Client: What is the target, and where is its site?

Consultant: It is a DUF1232 domain-containing protein from Xanthomonadales. The site spans several helices and the N-terminal loop. All structures and outcomes here are computed predictions, untested by experiment.

Client: The target sequence is: MRISFVLEAEDIARFHAALARAERLADCMDEFEVVATAKEALDTLPLASAPSYVRQRLVCVQQMILMLEDEAWCLPLDERREVLRTLIYFADPEDLIPDDVAVIGLLDDAIMLELLLRRLRHVIDAYRDFCNYRRELEAAGAPAGPARGVLLARRRDALRQRMRRRIARVDTAPAAEGAAGDPPRSAR

The starting design, a 66-residue minibinder with two helices, is: GHGWPPVTEQEMREFGEFMDEIFEELFAEVVAEYGSPDTPEAQAFKEHMKQMRADRLRFIWDYFNN

Is Glu25Ala/Phe59Leu predicted to strengthen or weaken binding?

Consultant: Neither; predicted binding stays about the same, so the start remains the working design. Ala25 gives up a hydrogen bond to target Ser52. Leu59 keeps target Leu7, Ile12 and Phe15 but loses His16 and Met112. The pose shifts and binder Met52 reaches target Ile104, which may compensate.

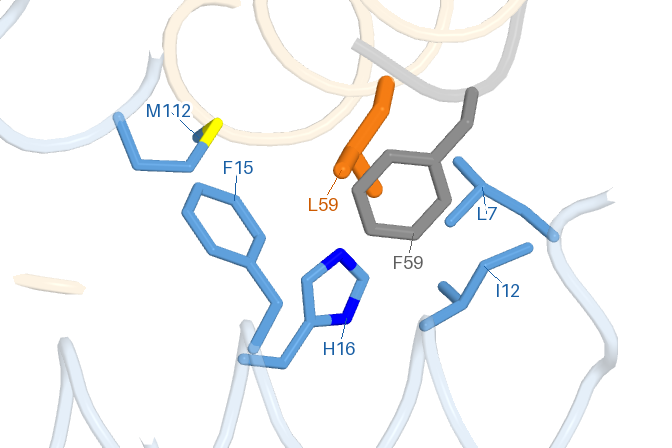
Phe59Leu near target Ile12, Phe15 and His16, with the old side chain gray, the new one orange and target residues blue. Each close-up shows one of several predicted models, with close polar atoms joined by dashes; some don't hold up in repeat predictions, and the text doesn't count them.

Client: Is Val7Leu/Tyr63Pro a gain or a loss?

Consultant: A predicted loss. Binder position 7 only grazes the target either way. Pro63 keeps target His16 but loses Leu19, and proline may also distort the second helix.

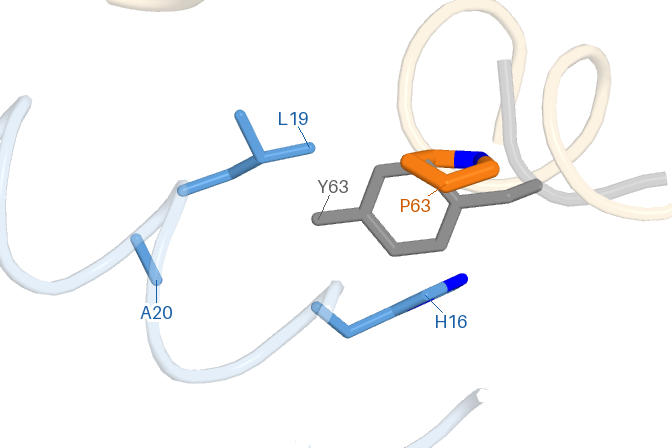
Tyr63Pro with target His16, Leu19 and Ala20.

Client: Can I order Ile22Pro/Met52Glu/Tyr63Lys without worrying about losing binding?

Consultant: No, predicted binding drops sharply, and the candidate cannot be placed reliably on the target. Ile22 and Met52 originally lie against target Leu107, and Tyr63 against Leu19. Burying charges there or putting proline in the first helix could each be costly.

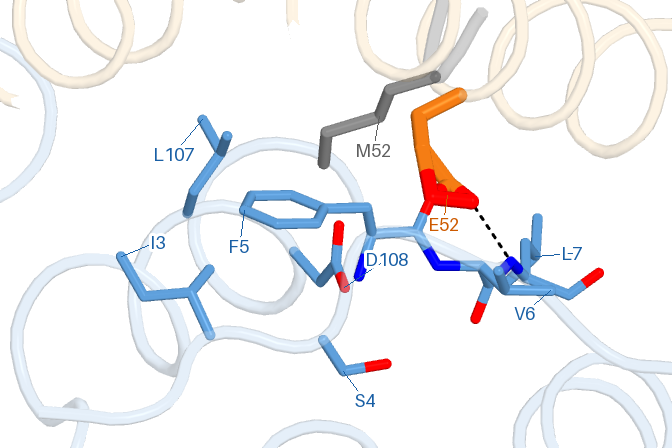
Met52Glu with target Phe5, Leu107 and Asp108.

Client: Would swapping in Pro6Phe/Phe15Val/Ile22Trp/Ile60Leu be an upgrade?

Consultant: No, a predicted downgrade. In a shifted pose, Trp22 adds a hydrogen bond to target Tyr53 and reaches Val103, while Leu60 keeps the old contacts. But Phe6 loses the backbone hydrogen bond to target Arg119, and Val15 retains Leu115 without Ile111 or Glu114. Those losses may outweigh the additions.

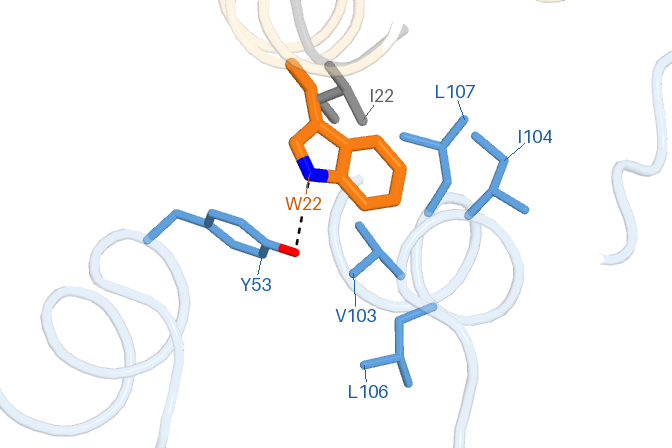
Ile22Trp with target Tyr53, Val103 and Leu107.

Client: Evaluate the effect of Met52Tyr/Arg56Met on affinity.

Consultant: Predicted affinity increases, and this becomes the working design. Where Met52 touches target Leu107, Tyr52 lies against Phe5, Leu7 and Ile111 and hydrogen-bonds to Asp108. Met56 gives up arginine's salt bridge to target Asp108 and hydrogen bond to the Phe5 backbone, but adds Phe15 and Ile111. The pair seems to fill a greasy patch while still giving Asp108 a polar partner.

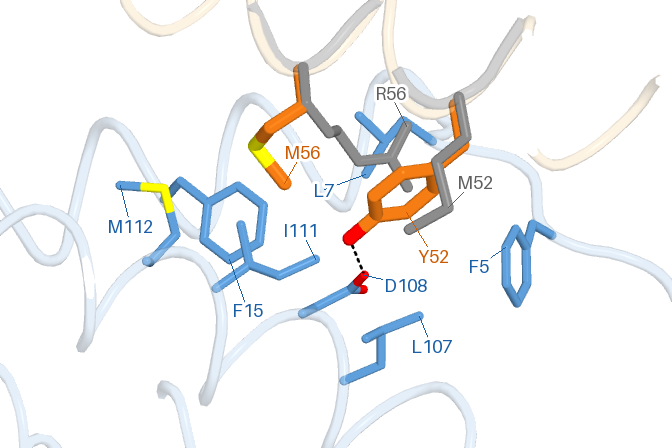
Met52Tyr/Arg56Met near target Phe5, Asp108 and Ile111, with the old binder laid onto the new pose.

Client: Is Leu26Gly/Tyr34Ile/Phe45Ile/Tyr63Ile likely to be harmful?

Consultant: Yes, it is predicted to harm binding. Gly26 loses target Phe5, Tyr53 and Leu107, and Ile34 loses a faint contact with the N-terminus. Ile45 and Ile63 only brush surfaces that the aromatic rings cover. Thinner packing overall is a plausible cause.

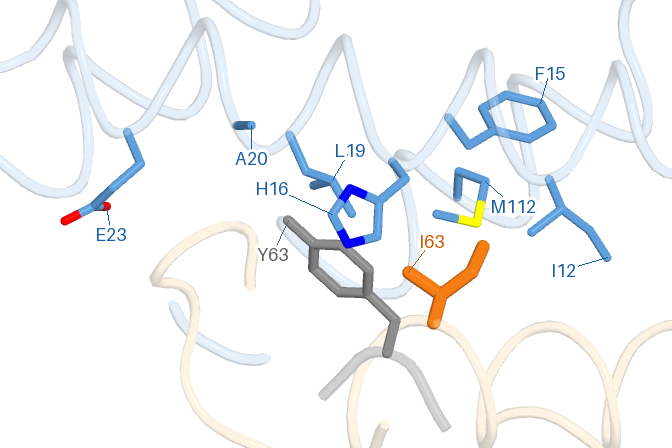
Tyr63Ile with target His16, Leu19 and Ala20.

Client: Does Pro5Ala/Met19Thr/Phe59Arg strengthen or weaken binding?

Consultant: It is predicted to weaken it greatly. Ala5 keeps its backbone hydrogen bond to target Arg119 but stops packing there, and Thr19 loses Ile111. Arg59 retains only target Ile12, losing Phe15, His16, Leu19 and Met112. A charge probably suits that largely nonpolar patch poorly.

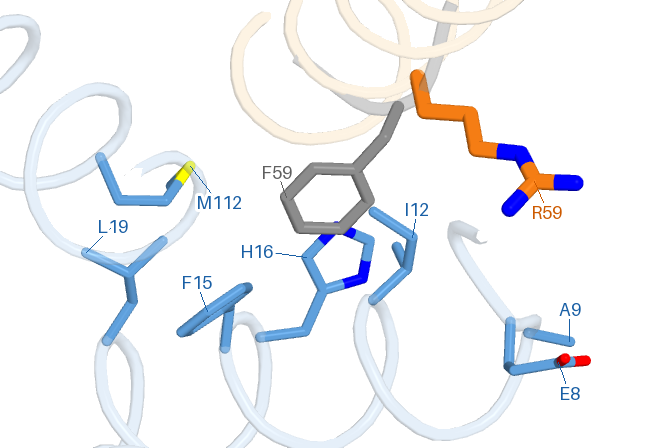
Phe59Arg with target Ile12, Phe15, Leu19 and Met112.

Client: Gain or loss for Glu41Ser/Phe45Leu/Arg58Tyr?

Consultant: A wash in the predictions, so the working design stands. Binder positions 41 and 58 make no lasting contact before or after. Leu45 loses target Ile3 but keeps Phe5, which may be enough.

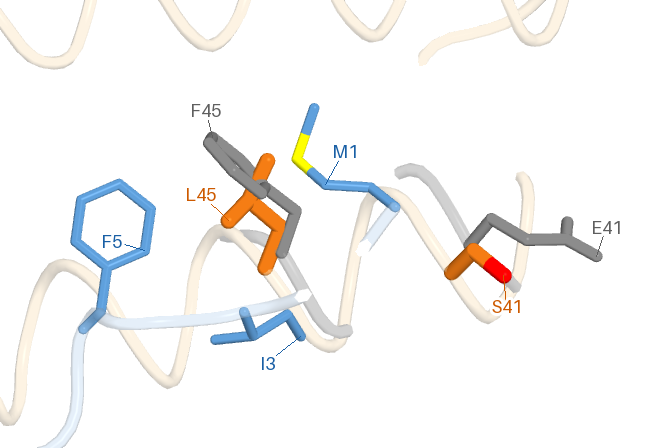
Phe45Leu and Glu41Ser with target Met1, Ile3 and Phe5.

Client: Can I order Pro5Arg/Glu9Tyr/Tyr63Phe without losing binding?

Consultant: Yes, binding is predicted to improve, and this is the new working design. Arg5 adds a salt bridge to target Glu82 and a hydrogen bond to the Arg119 backbone, despite the nearby like charge. Tyr9 reaches target Pro184. Phe63 keeps His16 and Leu19, losing tyrosine's hydrogen bond to the Ala20 backbone. The pose shifts and binder Glu14 pairs with target Arg121, so no single replacement can be credited.

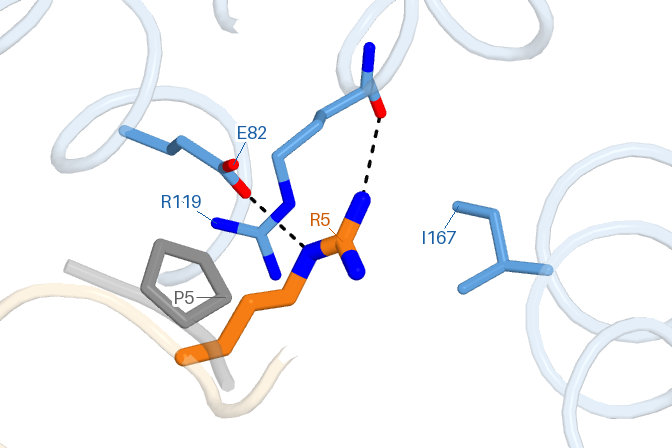
Pro5Arg near target Glu82 and Arg119, with the old binder laid onto the new pose.

Client: Suppose someone swaps in Glu11Met/Arg13Met/His48Leu/Asp55Leu. An upgrade?

Consultant: No, a large predicted downgrade. Met11 still touches target Arg119 but cannot form glutamate's salt bridge. Met13 stays off the interface, Leu48 gains target Phe5, and Leu55 keeps Leu7. The lost charge pair is a suspect, though the contacts alone hardly explain so steep a fall.

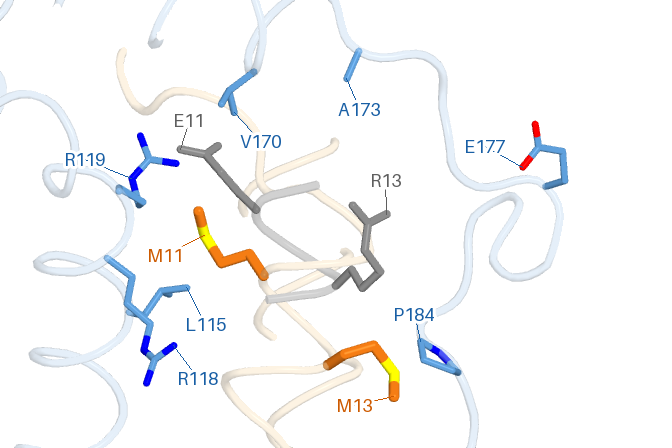
Glu11Met and Arg13Met with target Leu115, Arg119 and Val170.

Client: What does Met56Phe/Trp61Tyr do to affinity?

Consultant: Computed affinity decreases. Phe56 keeps target Leu7 and Phe15 and adds Ile111 and Met112, while Tyr61 loses only a glancing contact with Pro184. The contacts do not explain the drop; perhaps a rigid ring fits less well than flexible methionine.

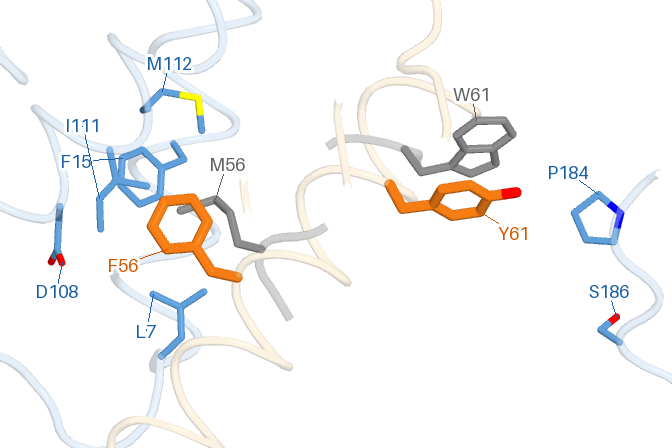
Met56Phe and Trp61Tyr with target Phe15, Ile111, Met112 and Pro184.

Client: Is Gln10Glu/Tyr52His likely to hurt binding?

Consultant: Yes, the prediction is that it hurts. Binder position 10 stays clear of the target. His52 keeps target Leu7 and the hydrogen bond to Asp108 but loses Phe5, Val6 and Ile111. That suggests tyrosine's broad packing matters beyond its hydrogen bond.

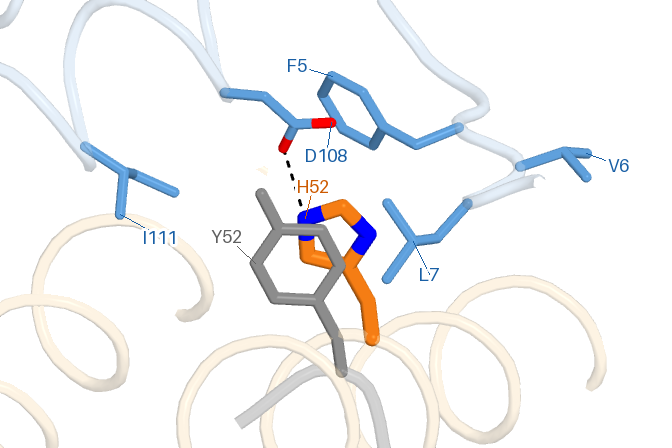
Tyr52His with target Phe5, Leu7, Asp108 and Ile111.

Client: Stronger or weaker binding with Tyr9Ser/Met56Trp?

Consultant: Weaker, as modelled. Ser9 loses target Pro184. Trp56 adds target Asp108, Ile111 and Met112, but binder Phe59 comes off target Leu19, and binder Phe23 off target Phe5. As with Phe56, the ring touches more without an overall benefit, possibly through crowding.

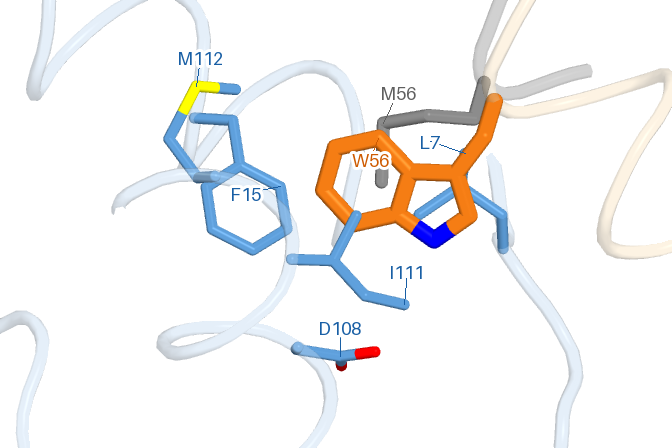
Met56Trp with target Phe15, Asp108, Ile111 and Met112.

Client: Is Tyr9Glu/Phe15Ile/His48Gln/Met49Trp a gain or a loss?

Consultant: A predicted gain, and it becomes the working design. Gln48 hydrogen-bonds to target Ser4 and the Phe5 backbone, and Trp49 packs against Phe5 and Leu107; the old side chains only skim that loop. Ile15 keeps target Glu114 and Leu115 but loses Ile111, and Glu9 gives up Pro184. As the pose shifts, binder Glu14 pairs with target Arg118 and binder Arg5 leaves Glu82. The added loop contacts may be the main help, though nothing isolates them.

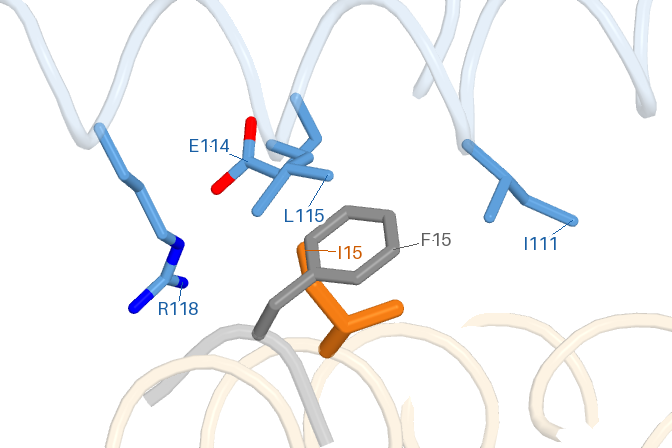
Phe15Ile with target Ile111, Glu114 and Leu115.

Client: Can I order Phe18Met/Met19Phe/Met56Asn without risking binding?

Consultant: No, predicted binding falls steeply. Met18 loses target Tyr53, while Phe19 keeps Ile111. Asn56 merely grazes target Leu7, whereas methionine packs against Leu7, Phe15 and Ile111. A short polar side chain probably leaves that patch underfilled.

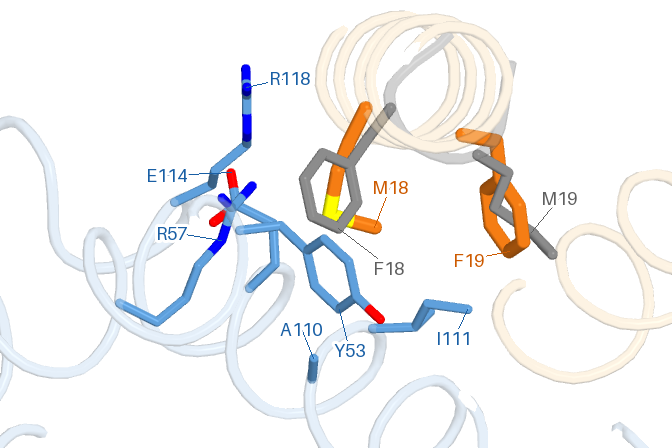
Phe18Met/Met19Phe with target Tyr53, Arg57 and Ile111.

Client: Which design is best overall?

Consultant: The one carrying Pro5Arg/Phe15Ile/His48Gln/Met49Trp/Met52Tyr/Arg56Met/Tyr63Phe, with Glu9 back as it began. It is predicted to bind far better than the start, with a confidently modelled interface: GHGWRPVTEQEMREIGEFMDEIFEELFAEVVAEYGSPDTPEAQAFKEQWKQYRADMLRFIWDFFNN

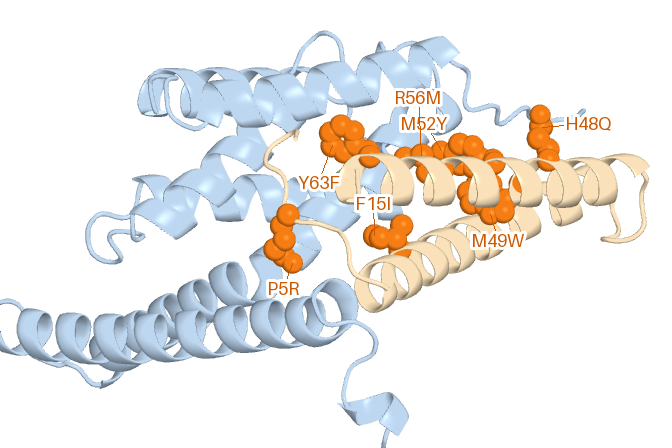
The final complex, with the target pale blue, the binder pale orange and side chains that differ from the start as orange spheres.

Client: What does this target want from a binder?

Consultant: The predictions favor a broad nonpolar face with polar partners at its edges. At the center, binder Tyr52 covers target Phe5, Leu107 and Ile111 while hydrogen-bonding to Asp108, and flexible Met56 fits against Leu7 and Phe15. Binder Gln48 supplies hydrogen bonds to the target's N-terminal loop, with bulky Trp49 beside it.

Nonpolar binder Phe18, Met19 and Ile22 cover the surface around target Tyr53, Leu107 and Ile111. Binder Trp4, Phe59, Phe63 and Phe64 cover the region around target His16, Leu19 and Met112. At the edge, acidic binder Glu11 and Glu14 pair with target Arg118, Arg119 and Arg121. The backbone at binder positions 5 and 6 also holds Arg119, and Arg5 reaches target Asp171.

Since replacements come in groups, the cautions are inferences. The predictions argue against proline within the helices, charges at binder positions 52, 59 and 63, histidine at 52, large rings or asparagine at 56, and removing the acid at 11.